# Minibinder substitutions against the ribonuclease P protein component

The target was the ribonuclease P protein component from Gammaproteobacteria.

Target sequence: MKQAFGKSLRLLCSRDFQTVFDDAPFRASHQLFLILSRPNQLPHPRLGLVIAKKHVSLAVQRNRIKRLVREQFRLQQQELAGLDVIVLSRKGVADLENAEFVAQFRQQLQRILKKARQREASSNADTAQTTARQA

Starting binder sequence: SLKAIIDELMDEHTIFDAYTTWLEAEGKKNGIKDERFKEAIRIMFSAAKKMLDFIDELSKPNNILEELLN

Folding the sequences together gives this model.
């Protein structure tokens, strides 16, 4: 549990950020934030955050939103395994109180997980079909 | 639908905006340097937002067209 949210759960390399910005097949859009995600082929998830000063002018509020996202990400890290995730702010995100933000963020994360599971199921079906043809 | 296309454009604007914010924080200010290009992109997304707001206004009772005719 000492590494529930440490360096291994952070999207540290600028190349990996760039990759998600360039190609994010799983997206969950909300009026106050956007979630981008893609497979990472690791046994754990990674989180990147872009909480812009032009959307959230007060540093204490930017840190509040970051903290809430990191906590939810840590709590769901087993389900999120294999995904790189970037959370993007929009104007007004800081107007949500903690409980409401958490509820809506969890909802959008579930949409990401659903899309990722559907893609994984399709990939497994393609593999089984290829194996059957070779037999 | 036109609304779905505009919503997708607003998502792309969010991604572009976050990407430029991230590049500046990484010290890579040369990524998107042409301020006229950045302004043109901002204007395009602002126009898309205004079109969405206009479509929404037309969906209301007593819209702008009805007010002008009365």
């Amino acid at each position: 549990m000492k590494q529930a949210f440490g360096k291994s759960l952070r999207l540290l390399c600028s190349r990996d950020f760039q990759t998600v910005f360039d190609d994010a097949p799983f997206r969950a859009s909300h009026q106050l934030f956007l979630i981008l995600s893609r497979p990472n082929q690791l046994p754990h998830p990674r989180l990147g955050l872009v909480i812009a000063k032009k959307h959230v002018s007060l540093a204490v509020q930017r840190n509040r939103i970051k903290r809430l996202v990191r906590e939810q990400f840590r709590l769901q890290q087993q389900e999120l395994a294999g995904l790189d995730v970037i959370v993007l702010s929009r104007k007004g995100v800081a107007d949500l109180e903690n409980a409401e933000f958490v509820a809506q963020f969890r909802q959008q994360l579930q949409r990401i997980l659903k899309k990722a599971r559907q893609r994984e199921a399709s990939s497994n079906a393609d593999t089984a079909q290829t194996t059957a043809r070779q037999a | 639908s036109l609304k779905a296309i505009i919503d997708e454009l607003m998502d792309e604007h969010t991604i572009f905006d976050a990407y430029t914010t991230w590049l500046e924080a990484e010290g890579k200010k040369n990524g998107i340097k042409d301020e006229r290009f950045k302004e043109a992109i901002r204007i395009m997304f602002s126009a898309a937002k205004k079109m969405l707001d206009f479509i929404d206004e037309l969906s209301k009772p007593n819209n702008i067209l009805e007010e002008l005719l009365n």

All structures and outcomes here were computed predictions, and none was tested experimentally.

## A18G and K50P

In the A18G/K50P variant, the binder's predicted hold on the target was far weaker than that of the starting baseline. Binder Ala18, in helix 1, had rested against target Phe21, Val50 and Leu88, while Lys50, in helix 2, had no lasting contact. No reliable pose emerged, possibly because proline disrupted helix 2.

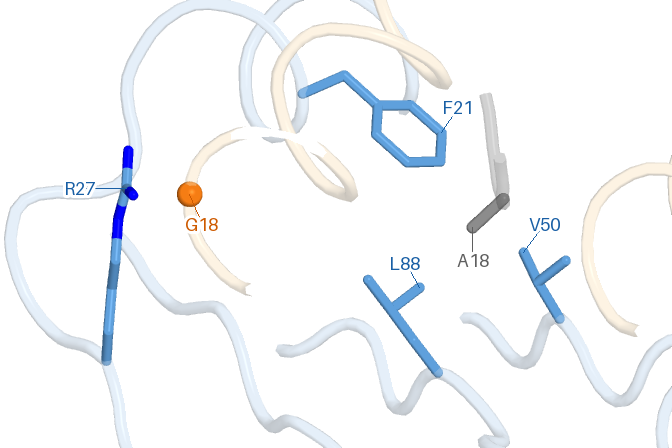
A18G on the earlier pose near target Phe21, Val50 and Leu88, with the old side chain gray, the new orange and target residues blue. These views use one predicted model apiece and draw its polar contacts as dashes; the text goes by what most predictions agree on, which may be fewer bonds.

## T14S and A18D

Under T14S/A18D, the modelled interaction was strongly disfavoured. Binder Thr14 had touched target Leu34, Leu88 and Arg90, hydrogen-bonding to the arginine. The variant could not be placed reliably. Serine lacks threonine's methyl group, and aspartate probably faced a costly burial among hydrophobic residues.

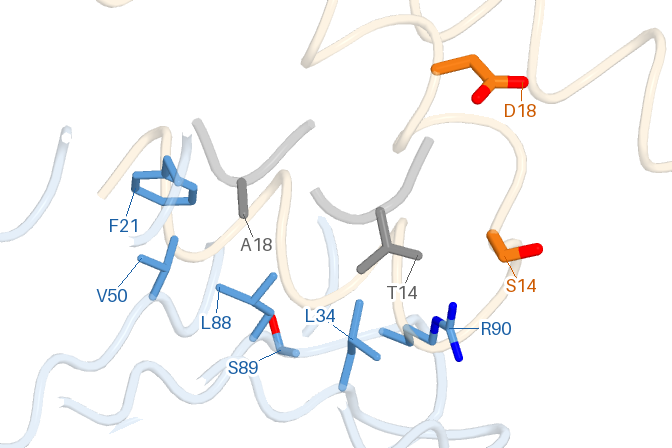
T14S and A18D on the earlier pose, near target Phe21, Leu34, Leu88 and Arg90.

## T14N and A18E

Carrying T14N/A18E, the computed complex appeared far less stable than the baseline. Its geometry was uncertain, but a polar amide and a longer acid both seemed ill suited to the nonpolar surface around target Leu88.

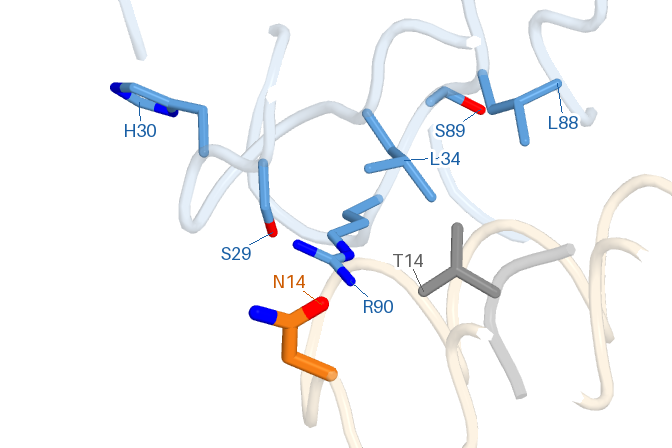
T14N on the earlier pose, near target Leu34, Leu88 and Arg90.

## D11E and A18P

In the D11E/A18P variant, the predicted hold was much weaker. Binder Asp11 had touched target Leu34, hydrogen-bonded to Ser29 and formed a salt bridge with Arg90. No dependable pose remained. Proline may have distorted helix 1, although the longer acid could also have contributed.

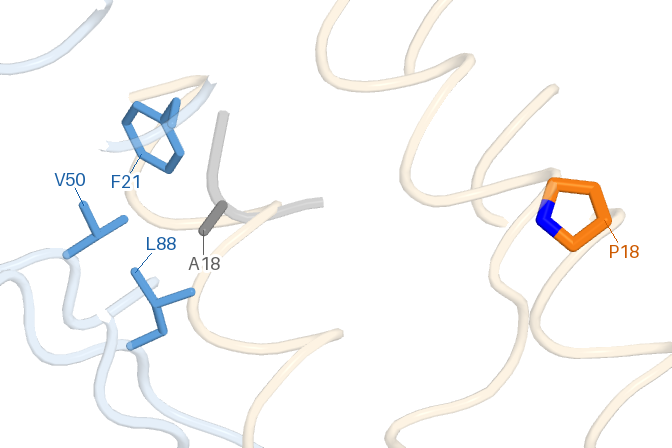
A18P on the earlier pose, near target Phe21, Val50 and Leu88.

## D7N and D11Q

Under D7N/D11Q, the predicted interaction was strongly favoured, and this variant became the baseline. Binder position 7 made no persistent contact before or after. Gln11 stayed against target Leu34 but gave up the bonds to Ser29 and Arg90, and binder Asp17 lost its hydrogen bond to target His55. These losses did not explain the gain. Removing two nearby negative charges may have eased repulsion within helix 1.

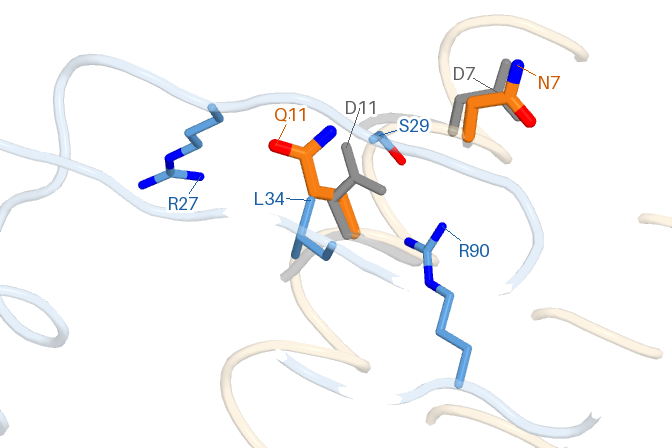
D11Q and D7N with target Arg27, Ser29, Leu34 and Arg90.

## A18G and M51L

Carrying A18G/M51L, the modelled complex appeared more stable, and both substitutions joined the baseline. Binder Gly18 only grazed target Phe21, Val50 and Leu88, where alanine had packed. Position 51, in helix 2, had no regular target contact with either side chain. Glycine may have let helix 1 settle more comfortably, or leucine may have improved the binder's own packing.

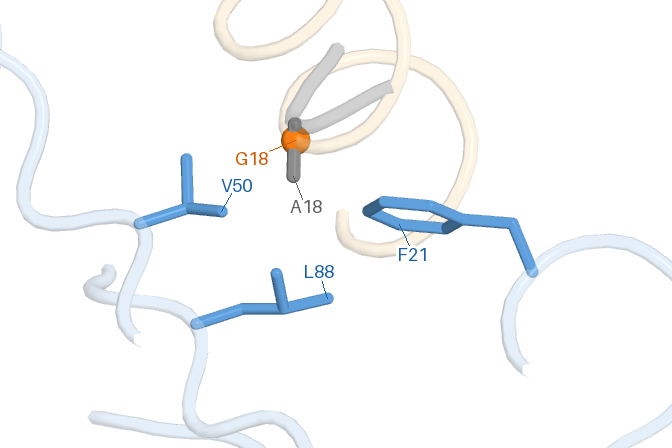
A18G with target Phe21, Val50 and Leu88.

## Q11D and F45R

In the Q11D/F45R variant, the predicted hold was essentially unchanged, so the baseline stayed. Binder Gln11, which by now lay against target Arg27 and Leu34, gave way to an aspartate that kept Leu34 and regained the bonds to Ser29 and Arg90. In helix 2, Arg45 lost phenylalanine's faint contact with target Lys54, while binder Trp22 parted from target Gln18. The restored polar bonds brought no net benefit in this pairing.

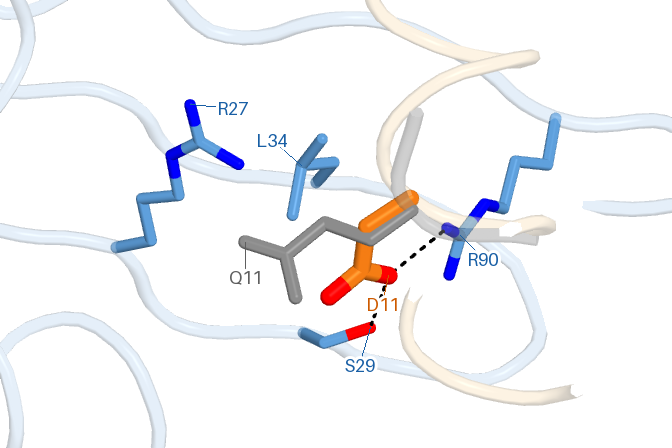
Q11D with target Arg27, Ser29, Leu34 and Arg90.

## I15V and E26N

Under I15V/E26N, the computed interaction was heavily disfavoured. Binder Ile15 had spanned target Leu34 and Leu36, but the shorter valine reached only Leu36. Binder Glu26 had hydrogen-bonded to target Ser14, which asparagine merely brushed. Either loss could have mattered.

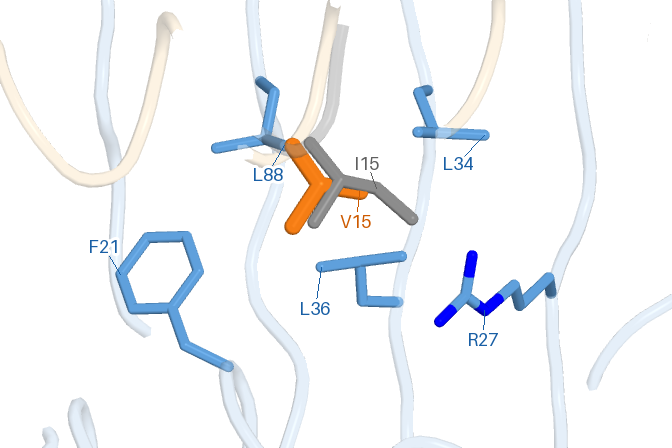
I15V with target Leu34, Leu36 and nearby residues.

## T14M and W22F

Carrying T14M/W22F, the predicted complex appeared much less stable than the baseline. Binder Met14 touched target Phe33, Leu34 and Arg90, but lost threonine's Leu88 contact and Arg90 hydrogen bond. Binder Phe22 retained target Ser14, Phe17 and Phe21 but missed Gln18, which the larger tryptophan had reached. Binder Glu26 also lost its bond to target Ser14. A new contact between binder Gln11 and target Ser29 apparently did not compensate.

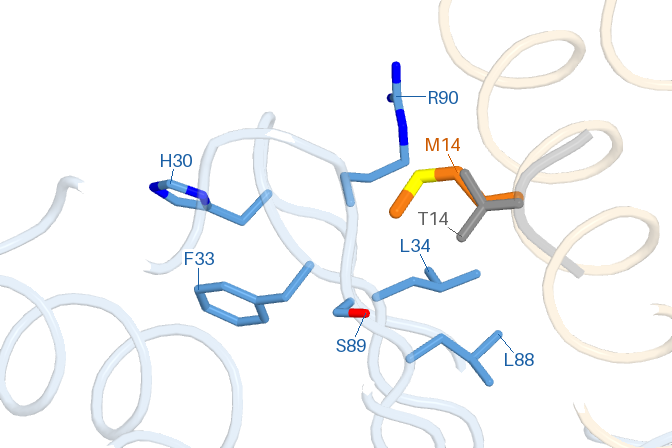
T14M with target Phe33, Leu34, Leu88 and Arg90.

## W22F and E26S

In the W22F/E26S variant, the modelled hold was far weaker. Binder Phe22 again fell short of target Gln18, and the short Ser26 did not keep glutamate's hydrogen bond to target Ser14. Together they probably loosened the grip on this target helix.

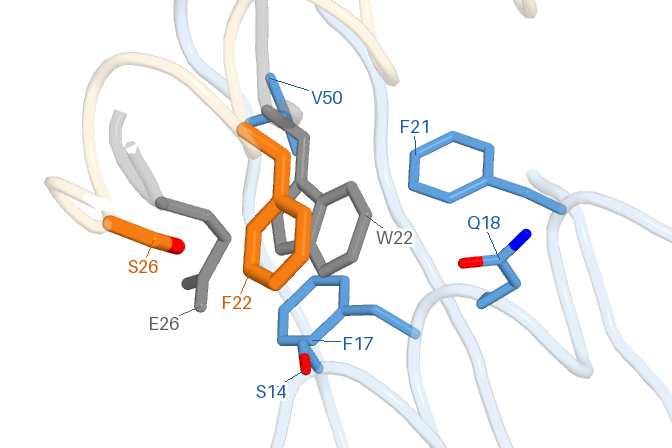
W22F and E26S with target Ser14, Phe17, Gln18 and Phe21.

## E12N and I15Y

Under E12N/I15Y, the predicted interaction was strongly disfavoured. No trustworthy pose was found. Neutral asparagine could not reproduce the salt bridge from binder Glu12 to target Arg27, and tyrosine may have been too bulky for isoleucine's place against target Leu34 and Leu36.

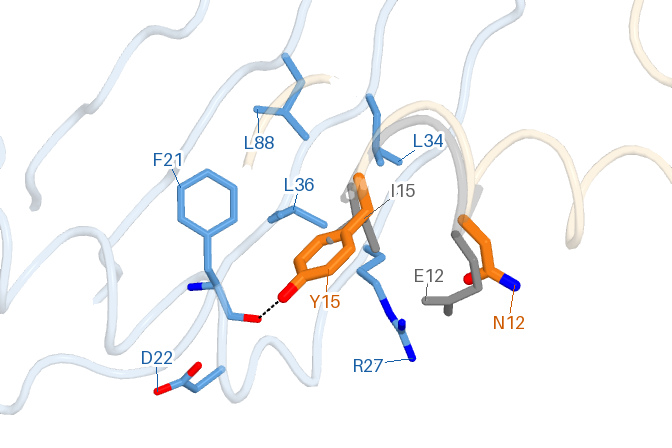
I15Y and E12N on the earlier pose, near target Arg27, Leu34 and Leu36.

## G18A and F45Y

Carrying G18A/F45Y, the computed complex appeared less stable than the baseline. Binder Ala18 regained its packing against target Phe21, Val50 and Leu88, and Tyr45 skimmed target Lys54 as phenylalanine had. Binder Trp22, however, lost target Gln18. The added methyl may have propped helix 1 away from its best fit, though tyrosine's part was not separated.

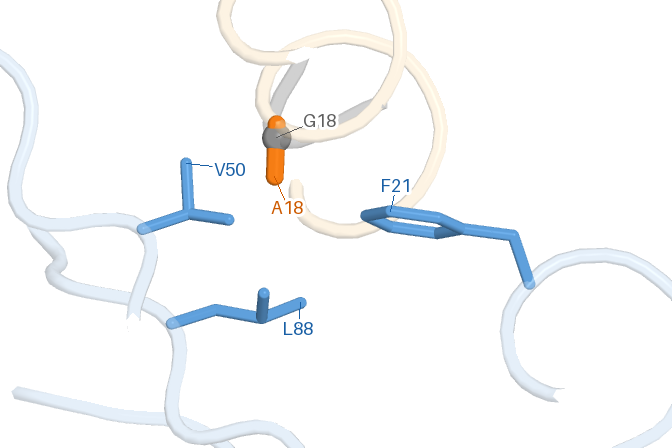
G18A with target Phe21, Val50 and Leu88.

## Q11A and I15W

In the Q11A/I15W variant, the predicted hold was much weaker. The binder shifted: Trp15 left target Leu34 and Leu36 to lie against Arg27 and hydrogen-bond to the Phe21 backbone, while binder Ala11 made a backbone hydrogen bond to Arg27. Binder Thr14 exchanged target Leu88 and Arg90 for Ser29, and binder Asp17 picked up Leu34 and a salt bridge with Arg90. The large indole probably did not fit isoleucine's site.

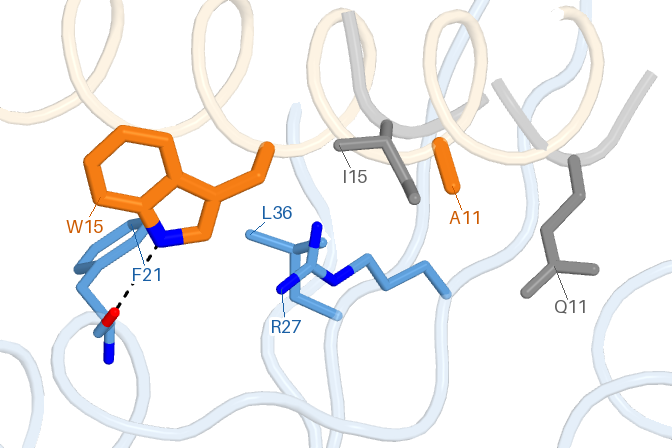
I15W and Q11A near target Phe21, Arg27 and Leu36, with the old binder laid onto the new pose.

## G18A and L52K

Under G18A/L52K, the modelled interaction was heavily disfavoured. Binder Ala18 packed against target Leu88 alone, and position 52, in helix 2, had no lasting target contact either way. The contacts explained little. Besides any crowding by alanine, lysine may have disturbed the binder's own hydrophobic packing.

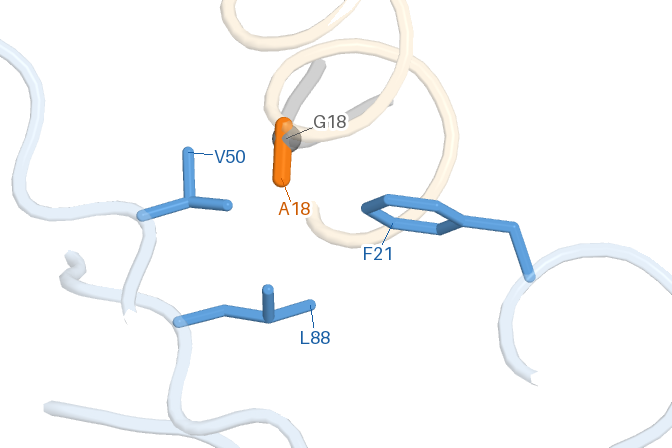
G18A with target Phe21, Val50 and Leu88.

## G18V and Y19V

Carrying G18V/Y19V, the predicted complex appeared far less stable than the baseline. Binder Tyr19 had lain against target Gln18 and Phe21 and hydrogen-bonded to the glutamine. The variant had no clear pose. Valine probably crowded binder position 18, while at 19 it offered neither a ring nor a hydroxyl.

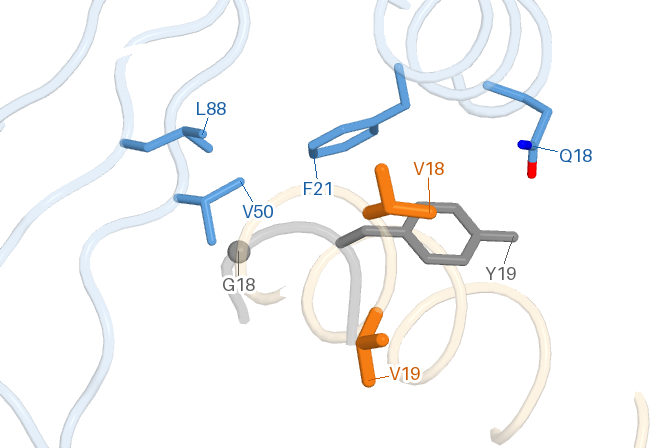
Y19V and G18V on the earlier pose, near target Gln18, Phe21, Val50 and Leu88.

## Q11D and G18A

In the Q11D/G18A variant, the computed hold was far weaker. Binder Asp11 recovered its bonds to target Ser29 and Arg90, and Ala18 its original packing, but binder Thr21 lost target Ala52. Because Q11D had been tolerated alongside F45R, alanine or the combination seemed the likelier cause.

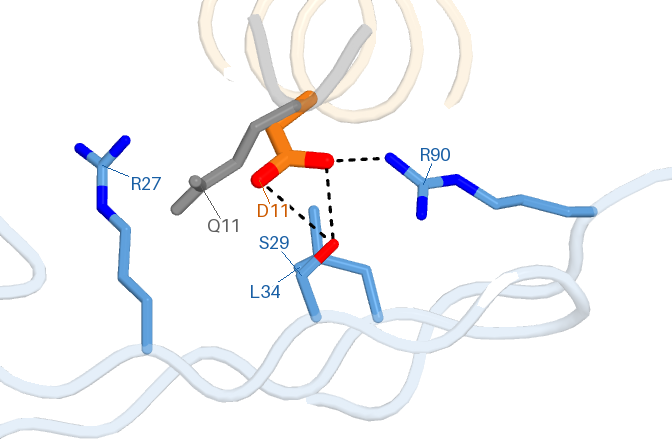
Q11D with target Arg27, Ser29, Leu34 and Arg90.

## N7E and Q11I

Under N7E/Q11I, the predicted interaction was strongly disfavoured. Binder Ile11 kept target Leu34 but traded Arg27 for Ser29, and binder Asp17 regained its hydrogen bond to target His55. Position 7 still made no persistent contact. The returning negative charge there, or the lost Arg27 packing, may have been responsible.

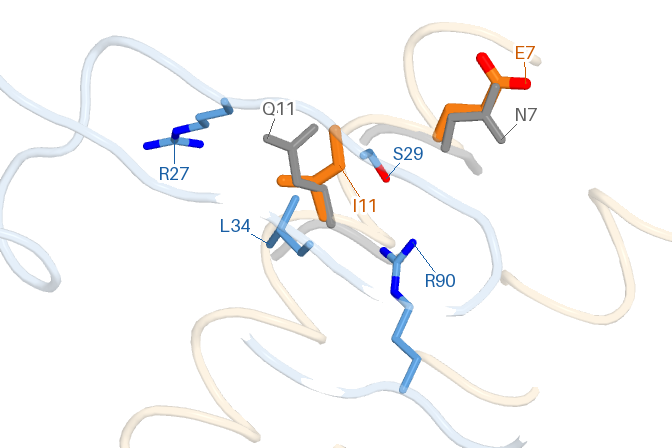
Q11I and N7E with target Arg27, Ser29, Leu34 and Arg90.

## I15E and F45L

Carrying I15E/F45L, the modelled complex appeared much less stable than the baseline. It had no reliable geometry. Binder Phe45 had only brushed target Lys54, so the likelier problem was a charge replacing Ile15 against target Leu34 and Leu36.

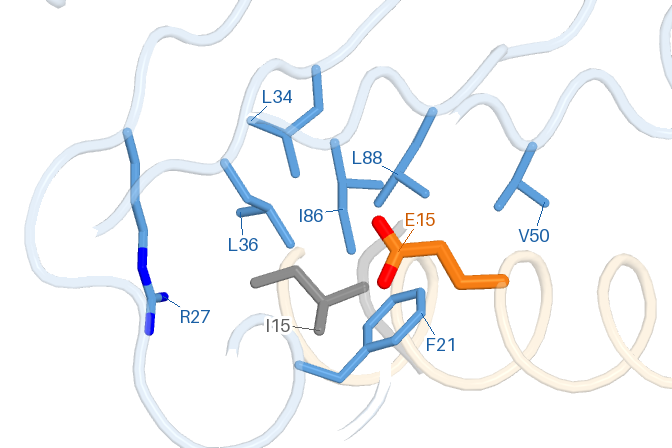
I15E on the earlier pose, near target Phe21, Leu34, Leu36 and Leu88.

## Q11R and E26I

In the Q11R/E26I variant, the predicted hold was far weaker. The binder found no convincing placement. Its Arg11 may have been repelled by target Arg27 and Arg90, and the Ile26 side chain could not replace glutamate's hydrogen bond to target Ser14.

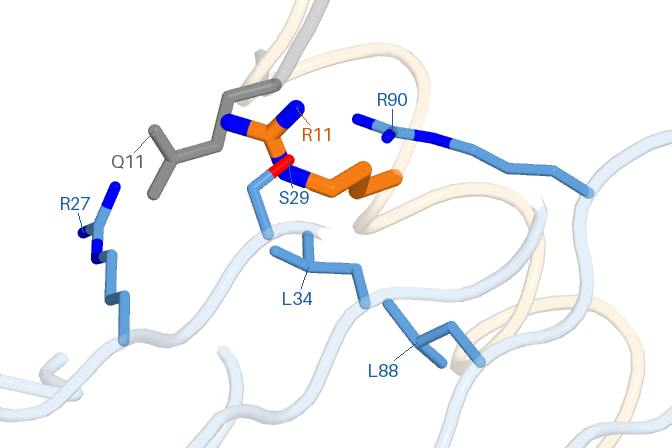
Q11R on the earlier pose, near target Arg27, Leu34 and Arg90.

## D7N, D11Q, A18G and M51L together

The best design carried D7N, D11Q, A18G and M51L. It was predicted to bind far better than the starting design, with a confidently modelled interface.

Final binder sequence: SLKAIINELMQEHTIFDGYTTWLEAEGKKNGIKDERFKEAIRIMFSAAKKLLDFIDELSKPNNILEELLN

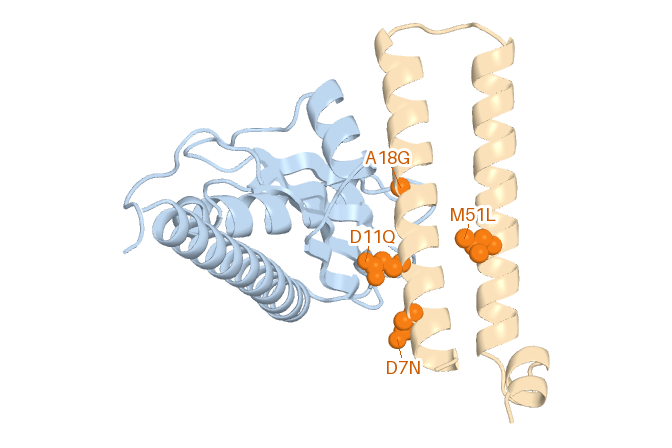
The whole final complex, with the target pale blue, the binder pale orange and side chains that differ from the start as orange spheres.

## What the predictions favoured

Helix 1 carried the interface. At its centre, the predictions favoured binder Thr14 against target Leu34, Leu88 and Arg90, and the medium-sized, hydrophobic Ile15 across target Leu34 and Leu36. The binder's large aromatics, Tyr19 and Trp22, covered the target helix around Gln18 and Phe21, while its Thr21 met target Val50 and Ala52. Around them, binder Glu12, Asp17 and Glu26 paired with target Arg27, Lys54 and Ser14 respectively, and the backbone of binder Met10 hydrogen-bonded to target Arg90.

The best design had neutral amides at binder positions 7 and 11 and glycine at 18, even though aspartate at 11 made more polar bonds and alanine at 18 packed more fully. Substitutions always came in pairs, so these individual preferences remained inferences. The predictions argued against charge or bulk at binder positions 15 and 18, arginine at 11, shorter side chains at 15, 19, 22 and 26, replacement of Thr14, and proline in either helix.